Exploring a nanobody interface with a DUF1508 protein

The target is a DUF1508 domain-containing protein from Alphaproteobacteria.

Target sequence: MSKFETYEAKDGFRWRFKATNGNILADSSEGYSSKASRDNGIELCRKGELKYEVFESKGQYYWRAKSKNGNIIADGNEGYKAKASCENGMESFQRQAPDAPVVEVE

Starting nanobody, numbered sequentially along the chain: QVQLQESGGGLVQAGGSLRLSCAGSGRTFLIHRRAWFRQAPGKEREFVSSIHAVFGDTVYRDSVKGRFTIARDNAANAVYLQMNSLKPEDTAVYYCAALLWREIDWYWGQGTQVTVSS

Co-folded model of the target and the binder:
């Protein structure tokens, strides 16, 4: 099953989203100063209350998700070579996030 | 996979300015975030600032906001930390760091000493 994994990194509290095949589809983009702020970001992803954008840079395609306040909540994985692949990854995350469990890893 | 080399450290009087540089080499296209950390004697290494390698969004610890600015030069594969209004409590070894996509652990440079005298 896909899941959110939470952990403490050197720059703060982070999460990443692991697909069933073990690939990382998304992450928190930054470390947060509190577990509460990090967990709120996860909850926004699960509720689908985010604006998703695809961005092209140097021939690669990236996606990220913003809250209504403009805060970056989630980044997609490293760049995709094709826009369609990027959109598929972004849509796969959106489909899976609502039901994915949250697992603390250290 | 990536190598990082800091430069620009030194001794500076309180109120002064210093600019740190970090050159990156290797598989730098895999970098998610570039960052600066610092470590004062007897203290744990602490986060100072980071910048997103693709989108350019910046993060600062509260104690350096308004005084420090992180910037990147993609063509030079470099990141900079402009430090203004320096205080003695900014004295530390400053480390350049990179976090790669799909990885949890940071890659570290060797560090550069910054000493702020009163």
């Amino acid at each position: 099953m896909s899941k959110f994994e939470t952990y403490e990194a050197k720059d703060g509290f982070r999460w990443r989203f692991k697909a069933t095949n073990g690939n990382i589809l998304a992450d928190s983009s930054e470390g947060y100063s509190s577990k509460a702020s990090r967990d709120n970001g996860i909850e926004l992803c699960r509720k689908g209350e985010l604006k998703y954008e695809v961005f092209e840079s140097k021939g690669q395609y990236y996606w990220r998700a913003k809250s209504k306040n403009g805060n970056i909540i989630a980044d997609g994985n490293e760049g995709y070579k094709a826009k369609a692949s990027c959109e598929n990854g972004m849509e796969s995350f959106q489909r899976q996030a609502p039901d994915a469990p949250v697992v603390e890893v250290e | 996979q990536v190598q990082l080399q800091e430069s620009g450290g030194g001794l500076v009087q309180a109120g002064g300015s210093l600019r740190l540089s970090c050159a990156g080499s290797g598989r730098t296209f895999l970098i998610h975030r570039r960052a600066w950390f610092r470590q004062a004697p007897g203290k744990e290494r602490e986060f100072v600032s980071s910048i997103h390698a693709v989108f350019g969004d910046t993060v600062y610890r509260d104690s350096v906001k308004g005084r420090f600015t992180i910037a990147r030069d993609n063509a030079a594969n470099a990141v900079y930390l402009q430090m203004n209004s320096l205080k003695p409590e900014d004295t530390a070894v400053y480390y350049c760091a990179a976090l790669l996509w799909r990885e949890i652990d940071w890659y570290w440079g060797q560090g550069t000493q910054v000493t702020v005298s009163s």

All structures and outcomes here come from computer predictions, and none has been measured.

What happens when the binder takes R33T + V54F + D57T? The variant underperforms the starting design in silico by a wide margin. In CDR1, R33 hydrogen-bonds to the backbone of target S29 and lies against E30. In CDR2, V54 rests on target F55 and Y62, and D57 forms a salt bridge with target R64. The model cannot place the variant reliably, so the cause is unclear.

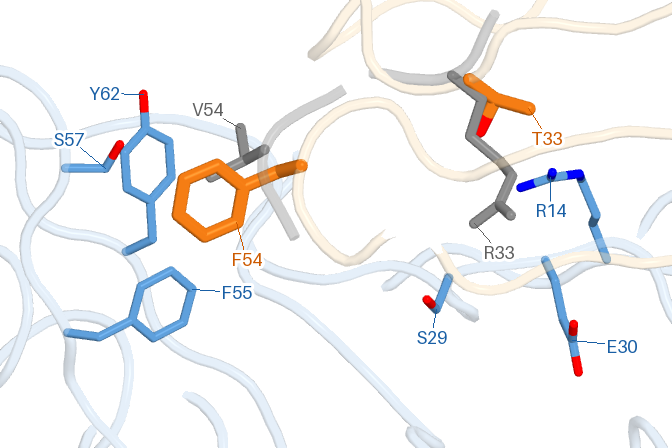
V54F and R33T near target S29, E30, F55 and Y62, with old side chains in gray, new ones in orange and target residues in blue. The close-ups each come from a single predicted structure, whose polar contacts are dashed; some don't hold up in repeat predictions, and the text doesn't count them.

How does H32N + R33L fare in CDR1? It comes out far behind in the prediction, with no dependable binding position. Binder H32 originally touches target S29 and hydrogen-bonds to D75. Both variants so far remove R33, hinting that it is useful despite the like charge of target R14 nearby, though neither tests it alone.

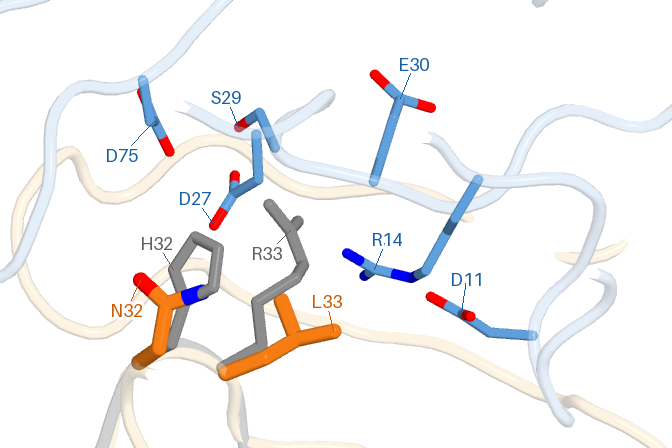
R33L and H32N, overlaid on the earlier pose, near target R14, S29, E30 and D75.

What does L30M + F55W + V59I do? The modelled interaction gets weaker. M30 in CDR1 settles against target E78, which leucine only grazes. In CDR2, W55 adds target W63 to the contacts phenylalanine makes with target F55, Y62 and R64, while I59 meets E30 as valine does. The added contact does not explain the decline.

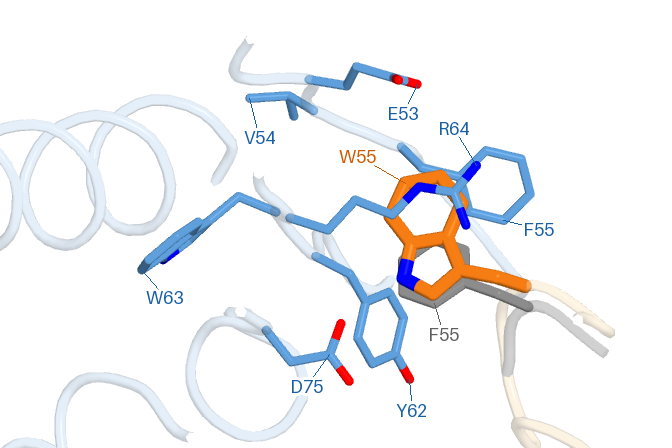
F55W beside target F55, Y62, W63 and R64.

And R34M + D57N? This variant outperforms the start in silico and becomes the best design so far. Position 34 in CDR1 makes no lasting target contact with either side chain. N57 gives up the salt bridge to target R64 and leans on I72, which binder F55 now reaches too. The salt bridge therefore seems dispensable, though either change could account for the gain.

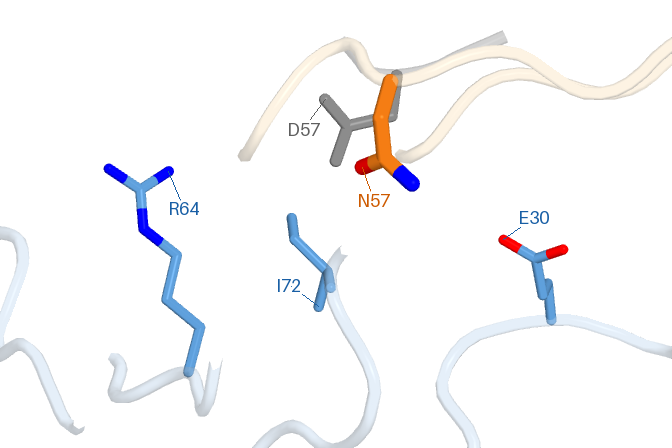
D57N with target E30, R64 and I72.

What follows from adding R102S + I104V in CDR3? By the model, the variant is much less likely to bind than the best design so far. S102 hydrogen-bonds to target N77 but loses arginine's salt bridge with E78, while V104 touches target Y7 as isoleucine does. The lost charge pair may matter here, but valine's share is unknown.

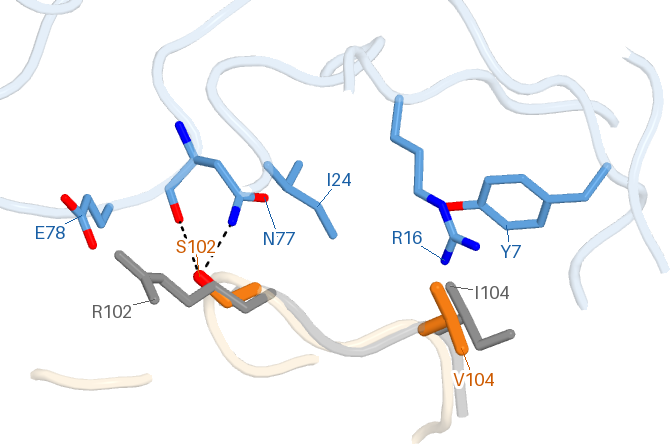
R102S and I104V near target Y7, N77 and E78.

What about L99F + I104G, also in CDR3? The pair comes out ahead in the prediction and is carried forward. F99 lies against target R14, which leucine scarcely reaches, and an aromatic ring is a good partner for arginine's flat, charged end. G104 trades side-chain contact with target Y7 for a backbone hydrogen bond. New hydrogen bonds also join binder H32 to target D27 and binder W106 to target D11, suggesting that the loops settle differently.

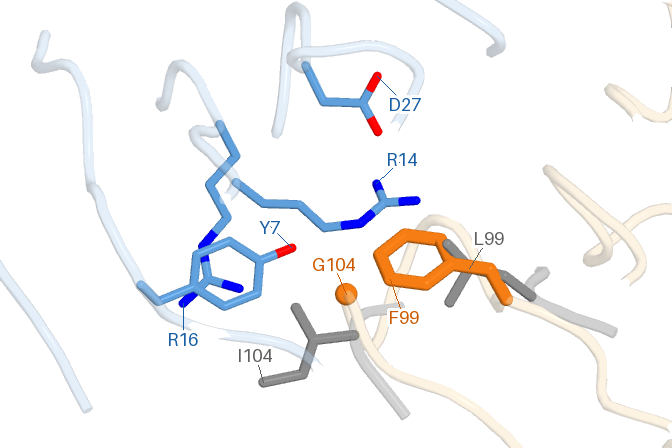
I104G and L99F with target Y7, R14 and R16.

How does the model respond to H32R + G104Y? The predicted interaction becomes far weaker. R32 turns histidine's hydrogen bonds to target D27 and D75 into salt bridges. Y104 rests on target R16 and I24 but loses the backbone bond to Y7. The new contacts look attractive, so the difficulty may lie in accommodating the larger side chains.

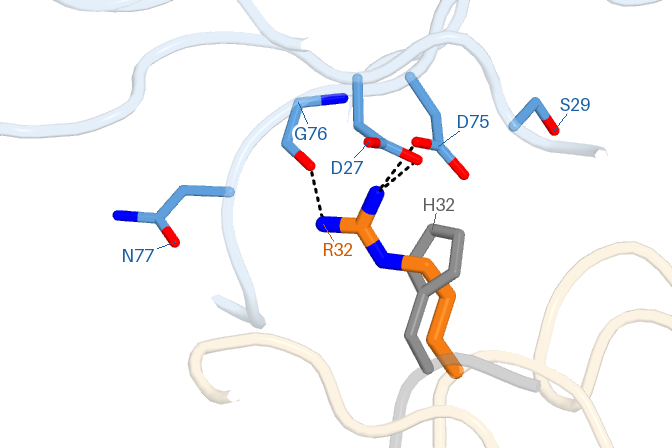
H32R among target D27, S29, D75 and G76.

Where does F55L + F99W + W106Y lead? It underperforms severely in silico, with no trustworthy placement on the target. Three aromatic contacts change together: binder F55 on the target patch around Y62, R64 and I72, F99 on target R14, and W106 on target D11. Any of them could be responsible.

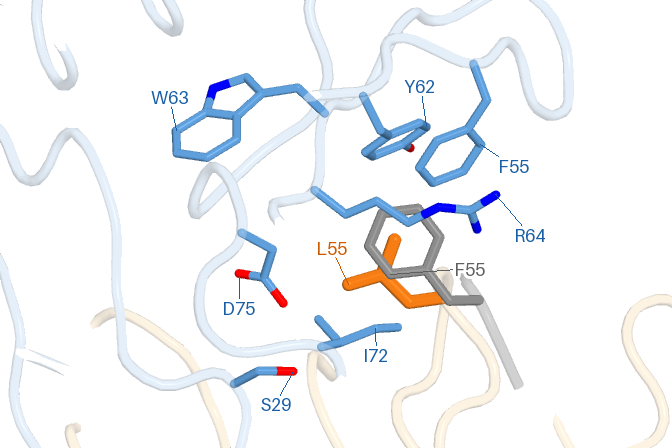
F55L near target F55, Y62, R64 and I72.

What is the effect of H52N + V59I in CDR2? The variant falls behind the best design so far in the prediction. N52 only brushes target D75, where histidine makes a hydrogen bond, and the bond from binder H32 to target D27 also disappears. I59 keeps the contact with target E30. The lost bonds are a plausible cause, although V59I has now appeared in two declines.

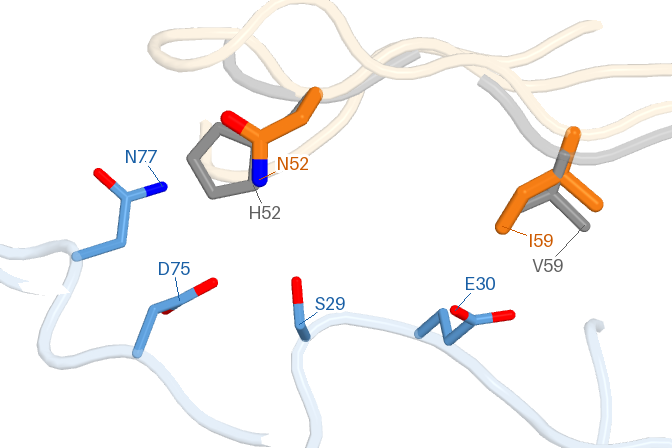
H52N and V59I near target S29, E30 and D75.

What comes of F55Y + F99H? Binding becomes much less likely by the model, which finds no convincing arrangement for the complex. Both changes keep a ring but make it more polar, one at the patch around target Y62 and I72 and the other beside target R14. Aromatic character alone may not suffice at one or both sites.

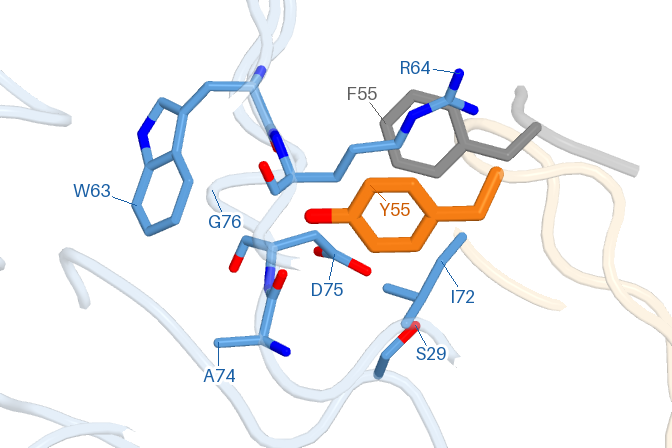
F55Y, overlaid on the earlier pose, near target W63, R64, I72 and D75.

How does H32Q + W101Y + G104S compare? The modelled interaction gets stronger, making this the best design so far. Q32 hydrogen-bonds to target R14, D27 and N77 in place of histidine's D27 and D75. Its neutral amide can both donate and accept, which may suit these mixed charges. In CDR3, Y101 keeps only target N77 from tryptophan's broader footprint, while S104 touches target Y7 and hydrogen-bonds to R16. The credit cannot be divided among the three.

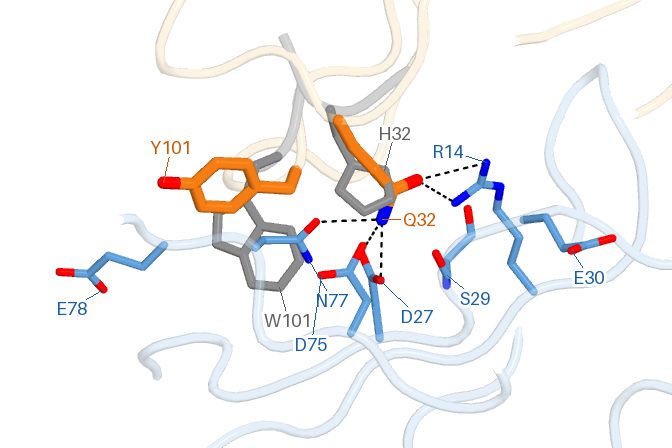
W101Y and H32Q with target R14, D27, D75 and N77.

What does Q32R + F99L make of that design? It trails by a long way in the prediction. R32 forms salt bridges with target D27 and D75, but it replaces glutamine's hydrogen bond to R14 with a close approach of like charges. L99 has little contact with R14, and binder W106 loses its bond to target D11. A poorer fit around R14 is a reasonable inference.

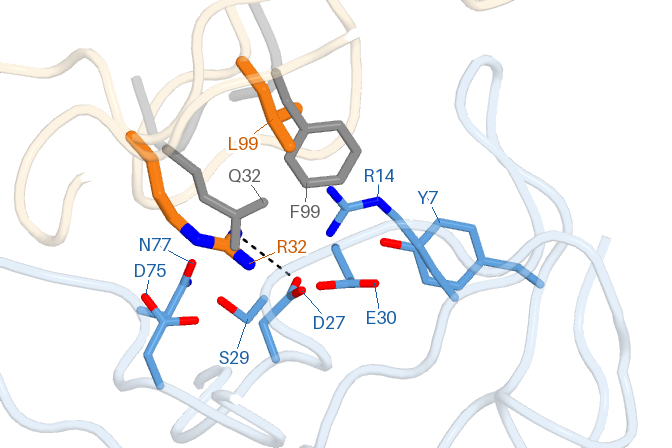
Q32R and F99L near target R14, D27 and D75.

And if CDR3 takes Y101W + S104T? The variant underperforms in silico. W101 spreads over target Y62, D75, N77 and E78, whereas tyrosine meets just N77. T104 still touches target Y7 and R16 but lacks serine's hydrogen bond to R16. Its extra methyl group may hinder that bond, and the wider contact at 101 apparently does not compensate.

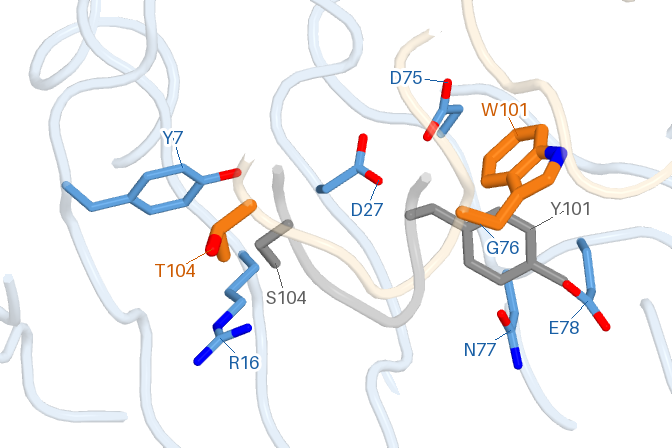
Y101W and S104T near target Y7, R16, N77 and E78.

What happens with Y101R + R102S? The predicted interaction weakens. R101 reaches target Y62 and E78 and hydrogen-bonds to the backbone of G76 and N77. Binder R102 only skims target I24 in the best design so far, and serine is similarly peripheral. With little visibly lost, the contacts leave this result unexplained.

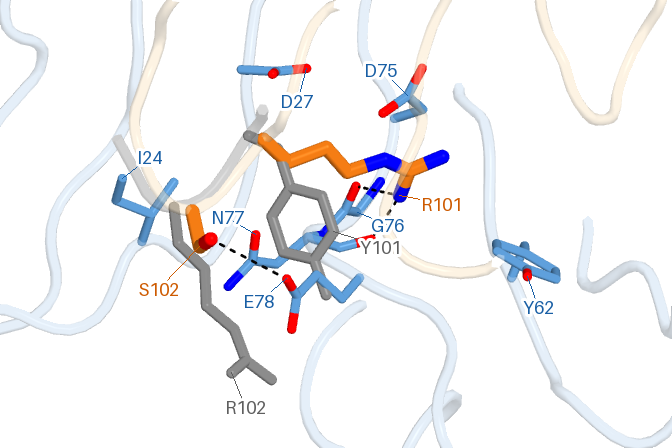
Y101R and R102S near target I24, G76, N77 and E78.

How does Q32N + F55D turn out? The model rates it far less likely to bind and cannot settle on a position for it. Asparagine has a shorter reach than binder Q32, which links target R14, D27 and N77. Aspartate puts a charge where binder F55 covers a largely hydrophobic patch. Either could be costly.

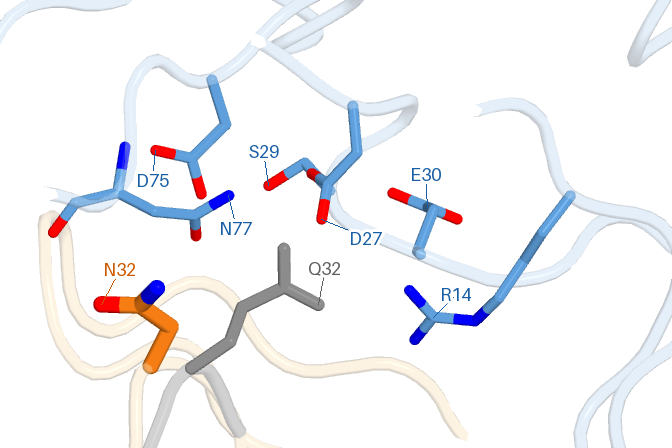
Q32N, overlaid on the earlier pose, near target R14, D27 and N77.

What about F55A + Y101H? It comes out far behind in the prediction. A55 loses the ring's contact with target F55 and Y62 and hardly reaches R64 or I72. H101 adds contact with target I24 and hydrogen bonds to D27 and N77. Uncovering the aromatic patch seems the likelier cause, though the changes are not tested separately.

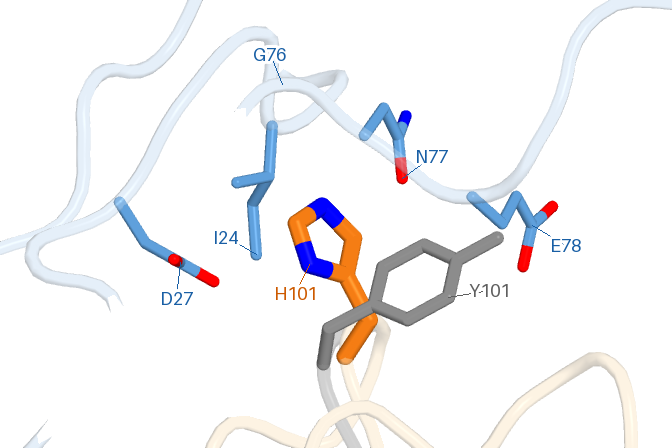
Y101H with target I24, D27 and N77.

The best design overall carries H32Q + R34M + D57N + L99F + W101Y + I104S. It far outperforms the start in silico, and the model is confident of its interface.

Final sequence: QVQLQESGGGLVQAGGSLRLSCAGSGRTFLIQRMAWFRQAPGKEREFVSSIHAVFGNTVYRDSVKGRFTIARDNAANAVYLQMNSLKPEDTAVYYCAAFLYRESDWYWGQGTQVTVSS

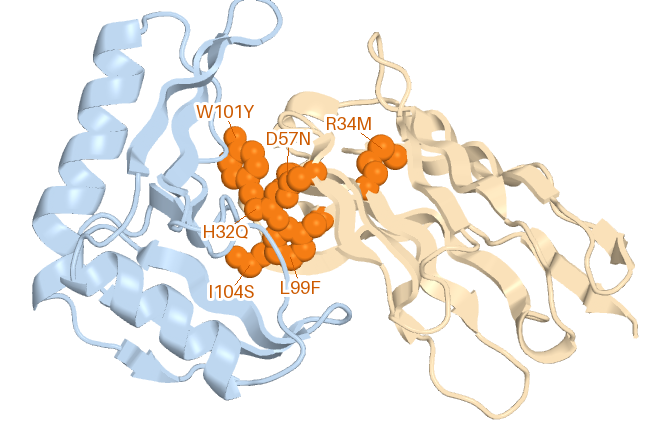
The final complex, with the target in pale blue, the binder in pale orange and side chains that differ from the start as orange spheres.

What does this target want from a binder? The predictions favor hydrophobic cover from binder V54 and F55 over target F55 and Y62, with the phenylalanine extending to R64 and I72. They favor a neutral glutamine at binder 32 among target R14, D27 and N77, phenylalanine at 99 against R14, and tyrosine at 101 against N77. Binder 104, beside target Y7 and R16, does best with a small, unbranched residue such as serine or glycine. The favored design also keeps R33 by target S29 and E30, H52 bonded to target D75, and W106 with framework F37, F47 and W108 around target K10 and D11.

The predictions argue against replacing binder F55 or R33, putting arginine or asparagine at 32, and placing bulky or branched side chains at 104. Because every variant combines changes, these preferences are inferences, and extra contacts or salt bridges alone are no assurance of stronger predicted binding.